The target is the antibiotic biosynthesis monooxygenase of Iodobacter ciconiae, possibly a single domain of it: MVGPVSPPPSNSNKHRPHTMSMYIFATLESLPHTVEEVRAVLRNMAVSSRQEPGCLHYQLLQSAEQPTLLHVFEEYKDAESISAHQASPHYQNYRQIISDKLARQPSVTIMTSLLTDRSGH

The starting binder is a 119-residue nanobody: QVQLVESGGGLVQAGGSLRLSCAASGSIISLYLNGWYRQAPGKQRELVAAITTGGITNYADSVKGRFTISRDNAKNTVYLQMNSLKPGDTAVYYCNLQRFRRGYWQDYWGQGTQVTVSS

Predicted complex (target, then binder):
């Protein structure tokens, strides 16, 4: 799940063919007894997020060795799409619901691609 | 560390207007998402409107076309213009500011301002 806006600055934000995808990796740790509840909230987030025009990929993952440790890997077509995601009602509702079910604040890393991807998304 | 002060609430007749203000003690330009939430008695707090630093807005369906969120970065203030108010808009309205720093986000909330819409 993604934190507040402000992806890294870019030199060009006006030409779609030159815009690189933006990626997010988020880590959440449930409390010992809330893991199923957190998974359910995150599944609902995945359903809603995948319907966003700018969301190109959204995957929910669980650590094989530590079941309370959950990850979200996300790809957005541009910085504006991340901003739209964060402003959405489903994102804001998720943040209210999840806040008392976690061992600590989610960690969120915003990234850009180092490898060329295919154009046309 | 960041303090939010809401103002502009009050009692108003149905069909009337109010403008809520949320003044922040620090700059709202960098990395902030600002929102207005409301909570009526016995109900969960719900998002009313949100605005990003880039100006992207989103609204609850129940207020679209009637409410407008805006921000004034020079005054570190976020506004909610509420028009065509209905009794169902009666609630405590809370300002929220979300800051993302070093891989983590932080939320700040105001104390709330009461809006009461009489029929």
């Amino acid at each position: 799940m993604v934190g507040p806006v402000s992806p890294p600055p870019s030199n060009s934000n006006k030409h779609r063919p030159h815009t690189m995808s933006m990626y997010i990796f988020a880590t959440l740790e449930s409390l010992p007894h809330t893991v199923e509840e957190v998974r359910a909230v995150l599944r609902n987030m995945a359903v809603s997020s995948r319907q966003e025009p700018g969301c190109l990929h959204y995957q929910l993952l669980q650590s094989a060795e530590q079941p309370t440790l959950l990850h979200v890997f996300e790809e957005y077509k541009d910085a504006e799409s991340i901003s739209a995601h964060q402003a959405s009602p489903h994102y804001q509702n998720y943040r209210q619901i999840i806040s008392d079910k976690l061992a600590r604040q989610p960690s969120v890393t915003i990234m850009t691609s180092l490898l060329t991807d295919r154009s046309g998304h | 560390q960041v303090q939010l002060v809401e103002s502009g609430g009050g009692l108003v007749q149905a069909g009337g207007s109010l403008r809520l203000s949320c003044a922040a003690s620090g700059s709202i330009i960098s990395l902030y998402l600002n929102g207005w939430y409301r909570q009526a008695p016995g109900k969960q707090r719900e998002l009313v409107a949100a605005i990003t630093t880039g100006g992207i807005t989103n609204y609850a369906d129940s207020v679209k076309g009637r409410f407008t969120i805006s921000r004034d970065n020079a005054k570190n203030t976020v506004y909610l213009q509420m028009n065509s108010l209905k009794p169902g808009d009666t609630a405590v309205y809370y300002c929220n500011l979300q800051r993302f720093r070093r891989g983590y986000w932080q939320d700040y909330w105001g104390q709330g301002t009461q809006v009461t819409v009489s029929s």

The site to watch on the target comprises helical residues between Ala79 and Gln96, the loop residues Ser88, Gln105 and Pro106, and a strand from Ser107 to Ile110. Numbering runs sequentially along each chain, not by an antibody scheme, and every substitution is in the binder. All structures and changes in binding here come from computation, not experiment.

The first mutant, I56T/Q98R/Q106I, has a negative predicted effect relative to the start. It makes CDR2 more polar and adds a charge and a hydrophobic side chain to CDR3. Neither design docks convincingly, so there are no reliable contacts to explain the difference.

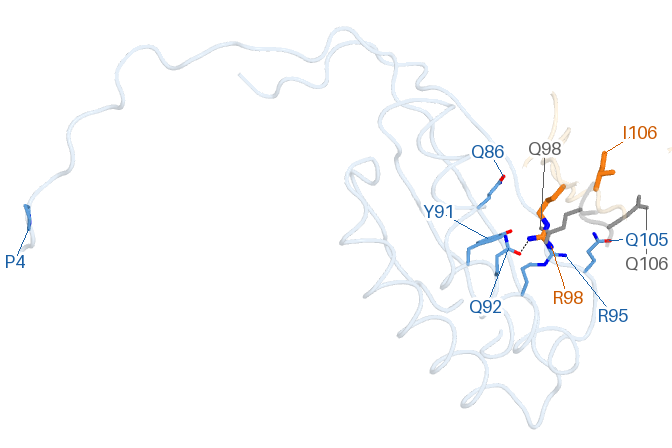
Q98R and Q106I with target Gln86, Tyr91, Gln92 and Arg95; in close-ups, old side chains are gray, new ones orange and target residues blue. These views use one predicted model apiece and draw its polar contacts as dashes; a bond that most other predictions lack is treated as absent in the text.

For L31I/A50Y/F100N, the predicted effect is negative. CDR1 exchanges leucine for its isomer, CDR2 gains an aromatic ring and CDR3 loses one, but the binder's placement remains uncertain.

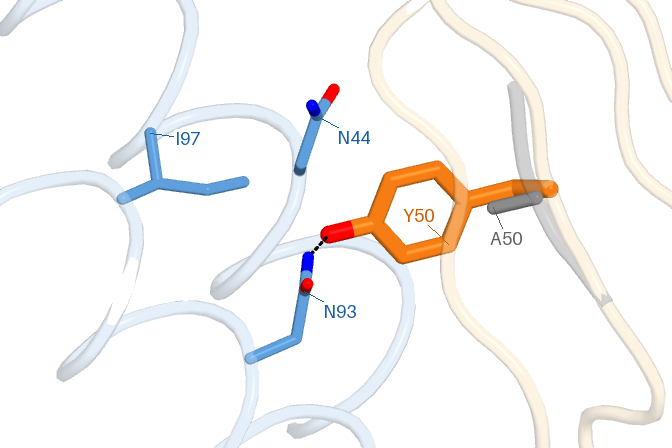
A50Y with target Asn44, Asn93 and Ile97, the old binder laid onto the new pose.

I56V/N58D/G103N gives a negative predicted effect. It trims one CDR2 side chain, makes another acidic and replaces a flexible CDR3 glycine. Without a settled binding mode, the cause cannot be traced.

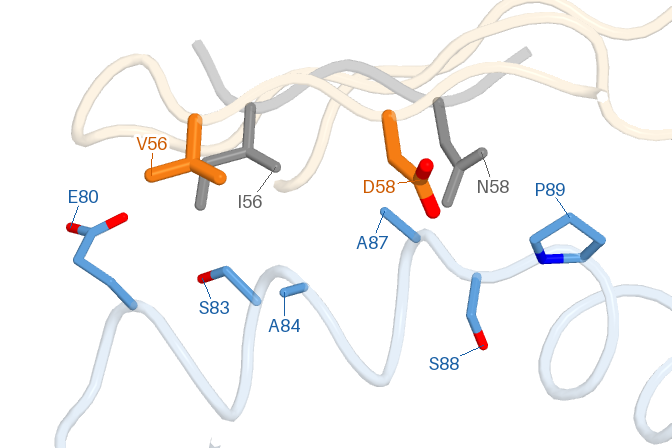
N58D and I56V with target Glu80, Ser83, Ala84, Ala87, Ser88 and Pro89.

With Y32R/R99Q, the predicted effect is negative. The pair in effect moves a positive charge from CDR3 to CDR1, and no dependable interface emerges. The starting sequence is still the best design so far.

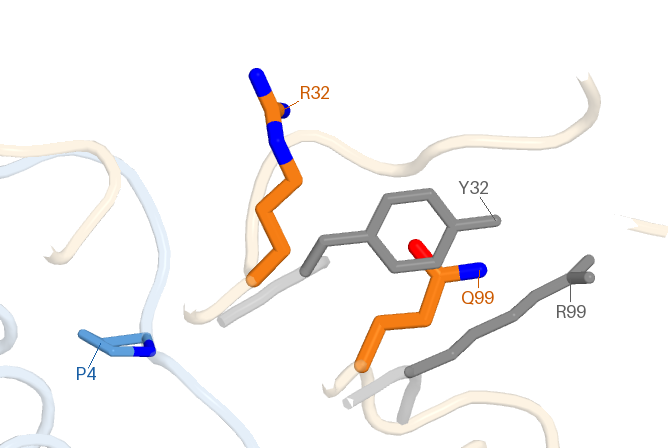
Y32R and R99Q with target Pro4.

T53P has a positive predicted effect and is carried forward. The binder now has a discernible pose, although its CDR2 Pro53 makes no lasting contact with the target. Proline restricts the backbone, so it may help by shaping the loop.

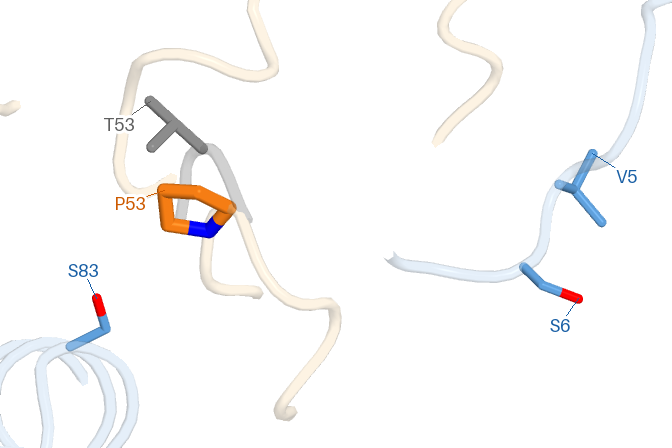
T53P with target Val5, Ser6 and Ser83.

The predicted effect of Y32R/F100Y/G103M is strongly positive, making this the best design so far. In CDR3, Phe100 rested against target Val108; Tyr100 packs against Val108 and Ile110 and hydrogen-bonds to their backbone. Where binder Gly103 only grazed target Pro106 to Val108, Met103 forms a main-chain hydrogen bond with Val108. An exposed strand offers backbone partners beside hydrophobic side chains, and tyrosine can use both. In CDR1, Arg32 gains a backbone hydrogen bond to target Ser83, where Tyr32 had no consistent contact.

The pose also shifts. Binder Leu31 meets target Ala79, the backbone of binder Gly54 bonds to target Glu80, and binder Tyr104 lies against target Pro106, while binder Trp105 leaves target Tyr91 and Arg95. No single substitution can claim the gain, and Y32R was also part of an earlier mutant that fared worse.

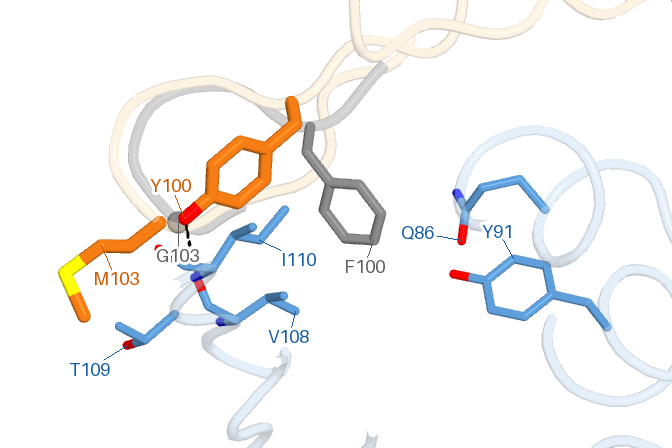
F100Y and G103M with target Gln86, Tyr91, Val108, Thr109 and Ile110.

S30L/R32Q/Y100F has a negative predicted effect. Binder Leu30 packs against target Ala79, where serine only brushed Ser83, and binder Gln32 keeps the backbone bond to target Ser83. Binder Phe100 still covers target Val108 and Ile110 but, lacking a hydroxyl, no longer bonds to their backbone. That loss is the likeliest cause, though it is not tested alone.

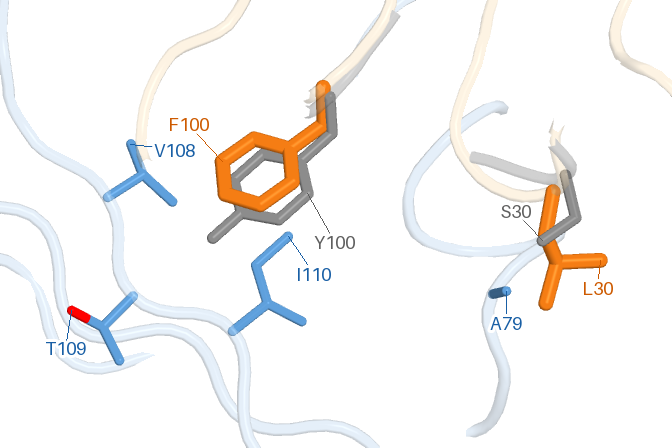
Y100F and S30L with target Ala79, Val108, Thr109 and Ile110.

For S30T/A50Y/Y100E, the predicted effect is strongly negative, and the pose becomes unreliable. Binder Ser30 had little contact to lose, but Ala50 sat against target Ala87, where a tyrosine may not fit. Glutamate at binder position 100 would also offer a charge, instead of a ring, to hydrophobic target Val108 and Ile110.

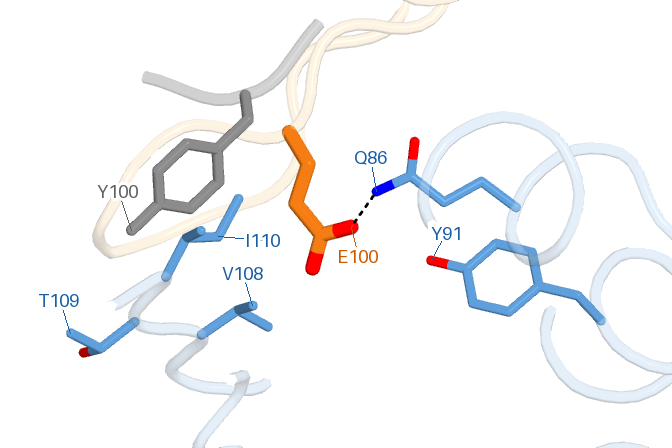
Y100E with target Gln86, Tyr91, Val108, Thr109 and Ile110.

R32T/P53S/M103P brings a large negative predicted effect, with no trustworthy docking. Binder Arg32 and Met103 used their backbones to bond to target Ser83 and Val108, and binder Pro53 lightly touched target Glu80 and Ser83. All three CDRs change their backbone preferences at once, and the contacts do not reveal which matters.

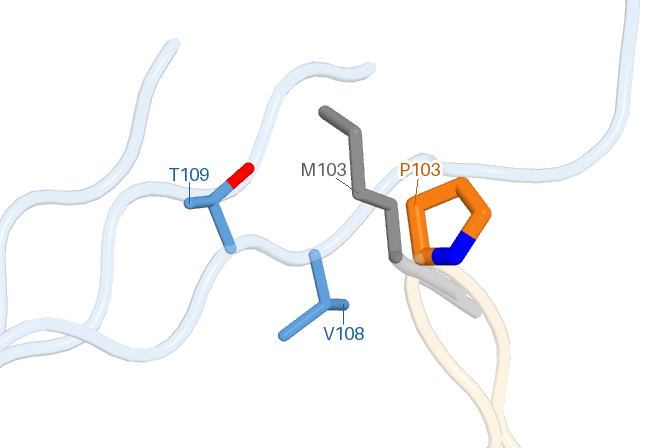
M103P with target Val108 and Thr109.

The predicted effect of R32L/T52I/Y100H is strongly negative, and the interface is no longer defined. Binder Thr52 hydrogen-bonded to target Glu80 and nestled against Glu80, Ser83 and Ala84; isoleucine is larger and has no hydroxyl. Binder His100 may fall short of the strand backbone that tyrosine reached, while Leu32 removes a charge beside target Ser83.

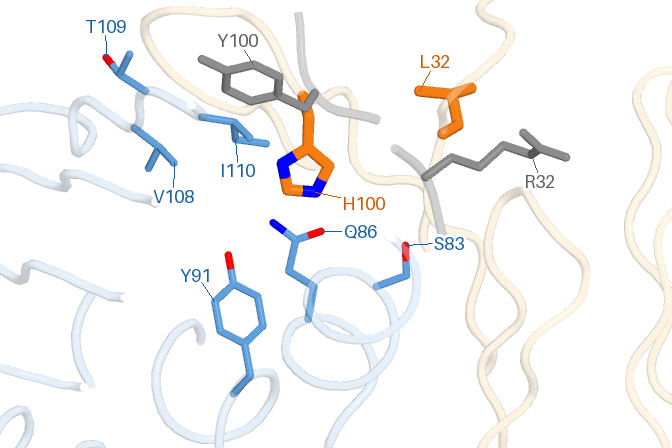
Y100H and R32L with target Ser83, Gln86, Tyr91 and Val108 to Ile110.

With L33Y/T52Y, the predicted effect is heavily negative and the binder has no clear placement. Its Leu33 lay against target Gln86 and Ala87, and its Thr52 against target Glu80, Ser83 and Ala84. Small target side chains let the loops approach closely here, so the rings probably crowd the helix.

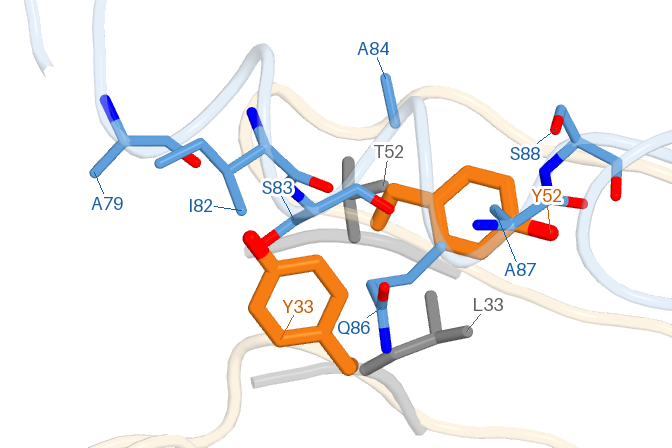
T52Y and L33Y, laid onto the earlier design's pose, with target Ala79, Ile82 to Ala84 and Gln86 to Ser88.

R32L/M103W/W105M has a strongly negative predicted effect and leaves no credible pose. Binder Trp105 packed against target Ile82, Gln86 and Val108, bridging helix and strand, and its backbone bonded to target Gln105. A slim methionine probably fills that space poorly. However, the new bulk at binder position 103, beside target Val108, or the loss of binder Arg32 could also contribute.

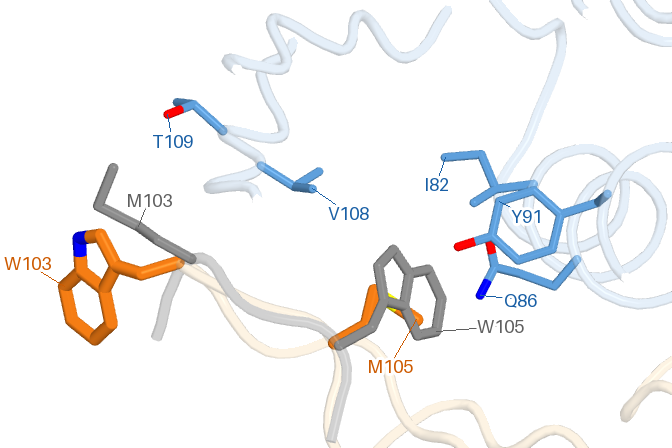
W105M and M103W, laid onto the earlier design's pose, with target Ile82, Gln86, Tyr91, Val108 and Thr109.

For L33V/Q98N, the predicted effect is positive, and it becomes the best design so far. Binder Val33 keeps leucine's packing against target Gln86 and Ala87 and adds Ser83. In CDR3, Gln98 hydrogen-bonded to target Arg95, whereas the shorter Asn98 bonds to target Gln86. The smaller pair may seat the helix more snugly, although framework Gln44 loses its bond to target Gln96.

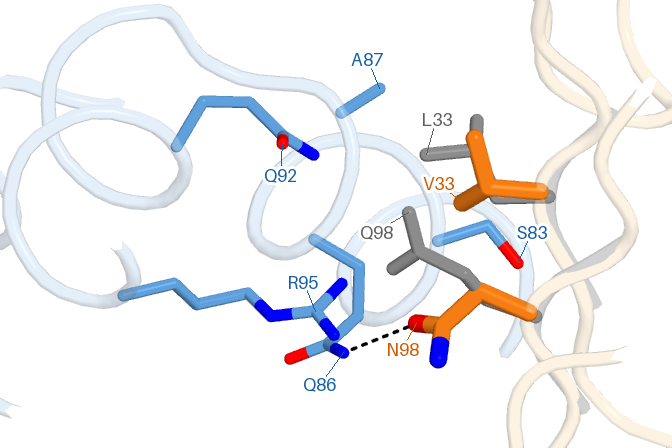
L33V and Q98N with target Ser83, Gln86, Ala87, Gln92 and Arg95.

S30G/R99Q/M103P gives a positive predicted effect, and all three substitutions are kept. The contacts explain little: binder Gly30 just skims target Ser83, and binder position 99 stays clear of the target. Binder Pro103 preserves the main-chain bond to target Val108, presumably through its carbonyl, since proline has no amide hydrogen. It may also stiffen CDR3. R99Q and M103P each appeared in a poorer mutant before, which shows why a combined result cannot condemn its parts.

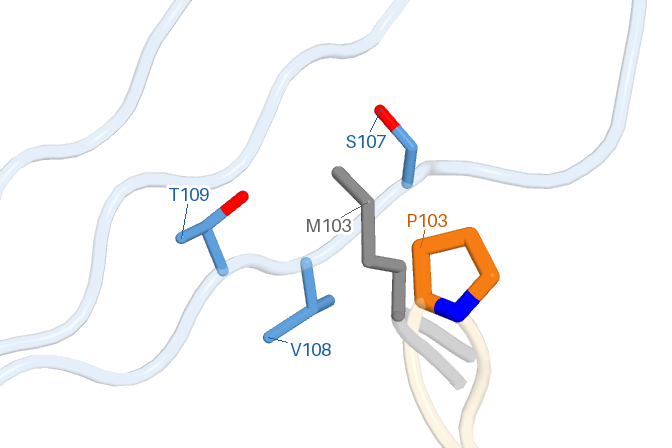
M103P with target Ser107, Val108 and Thr109.

The predicted effect of P53V/I56M/P103S is negative. Binder Ser103 keeps the main-chain bond to target Val108, but the grip on the helix loosens. Binder Val53 grazes only target Glu80, no longer Ser83, and binder Met56 retains target Ala84 but loses Glu80. Binder Arg32 also gives up its bond to target Ser83, and binder Thr52 its packing on target Ala84. Removing both prolines may leave the loops less well organized.

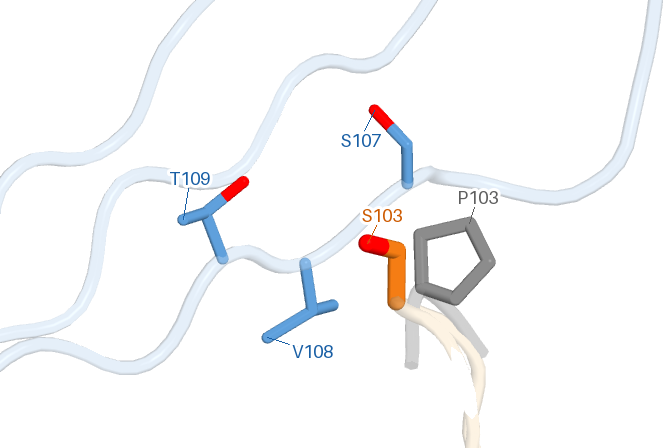
P103S with target Ser107, Val108 and Thr109.

V33A is about neutral in predicted effect and is not adopted. Binder Ala33 still meets target Gln86 and Ala87 but loses Ser83. Meanwhile, framework Tyr37 and Leu47 gain packing against target Gln92 and Pro89 respectively, perhaps compensating. Either small side chain seems acceptable here.

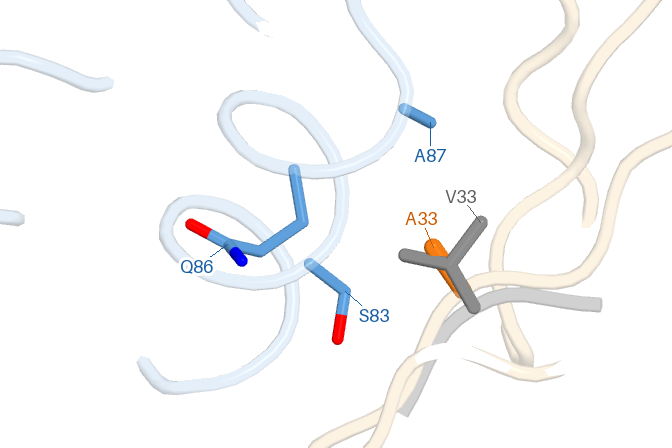
V33A with target Ser83, Gln86 and Ala87.

G54N/G55W/D107E has a large negative predicted effect, and the docking turns uncertain. Binder Gly54 bonded through its backbone to target Glu80, with Gly55 alongside. Glycine permits tight turns that other residues strain to adopt, so CDR2 may be distorted. Binder Glu107 keeps the charge with which Asp107 formed a salt bridge to target Arg95, but its extra length could spoil the geometry.

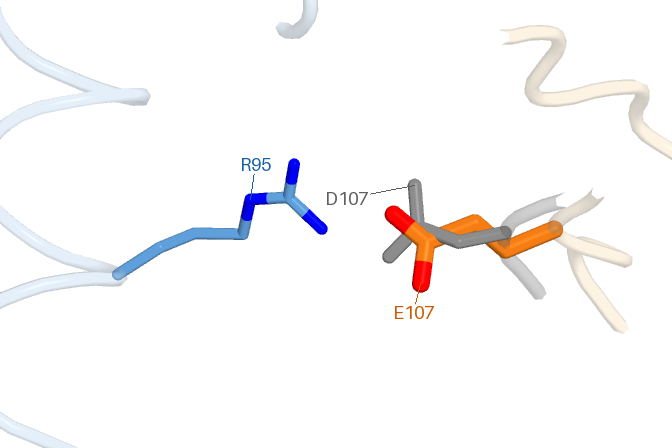
D107E, laid onto the earlier design's pose, with target Arg95.

With T52S/G55H/D107G, the predicted effect is strongly negative, and no firm pose remains. Binder Gly107 cannot form the salt bridge to target Arg95. Binder Ser52 keeps a hydroxyl for target Glu80 but lacks the methyl that may help threonine pack against Ser83 and Ala84, and binder His55 adds bulk to the turn. Any of these could be responsible.

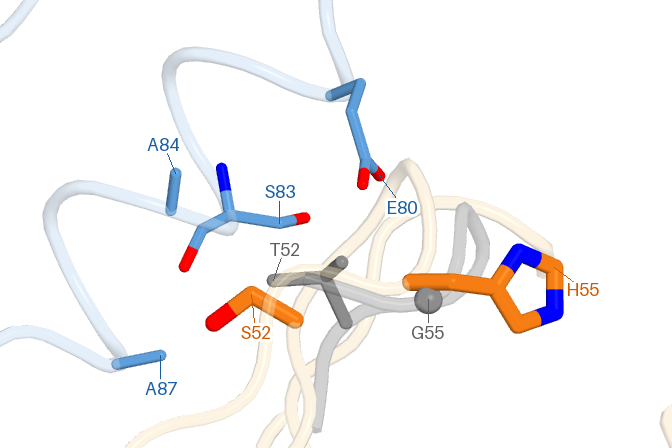
T52S and G55H, laid onto the earlier design's pose, with target Glu80, Ser83, Ala84 and Ala87.

The best design overall carries S30G/Y32R/L33V/T53P/Q98N/R99Q/F100Y/G103P. It has a confidently modelled interface, and its predicted binding is far better than that of the start.

Its sequence is: QVQLVESGGGLVQAGGSLRLSCAASGSIIGLRVNGWYRQAPGKQRELVAAITPGGITNYADSVKGRFTISRDNAKNTVYLQMNSLKPGDTAVYYCNLNQYRRPYWQDYWGQGTQVTVSS

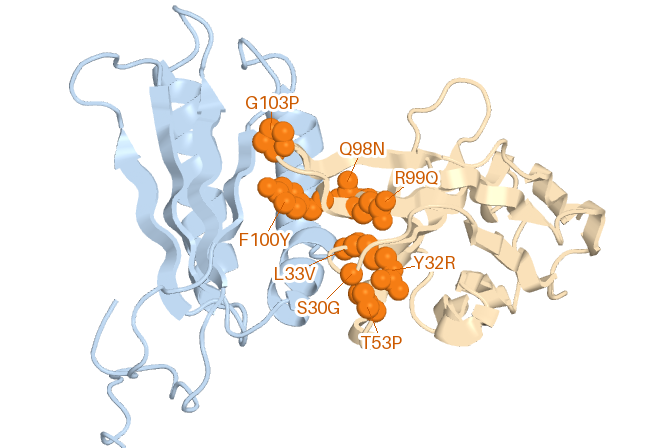
The whole final complex, with the target pale blue, the binder pale orange and side chains that differ from the start as orange spheres.

Along the target's helix from Ala79 to Ala87, the predictions favor a close fit by compact binder side chains: valine or alanine at 33, alanine at 50, and threonine at 52 to bond with target Glu80. Proline at 53 appears to support that loop, and glycines at 54 and 55 accompany it. Binder Leu31 and Ile56 add hydrophobic packing, and the backbone of Arg32 bonds to target Ser83.

At the target's strand, the predictions favor a binder tyrosine at 100 that both covers Val108 and Ile110 and bonds to the backbone. Binder position 103 supplies a main-chain bond, with proline in the best design, while Tyr104 lies along target Gln105 to Ser107 and Trp105 bridges strand and helix. Polar pairs complete the modelled interface: binder Asp107 with target Arg95, Asn98 with Gln86, Asn58 with the Ala87 backbone, and framework Tyr37 and Gln44 with Gln92 and Gln96.

The changes to avoid, according to the predictions, are bulky rings at binder positions 33, 50, 52 and 55, and replacement of binder Tyr100, Trp105 or Asp107. Each was tried only alongside other substitutions, so these cautions remain inferences.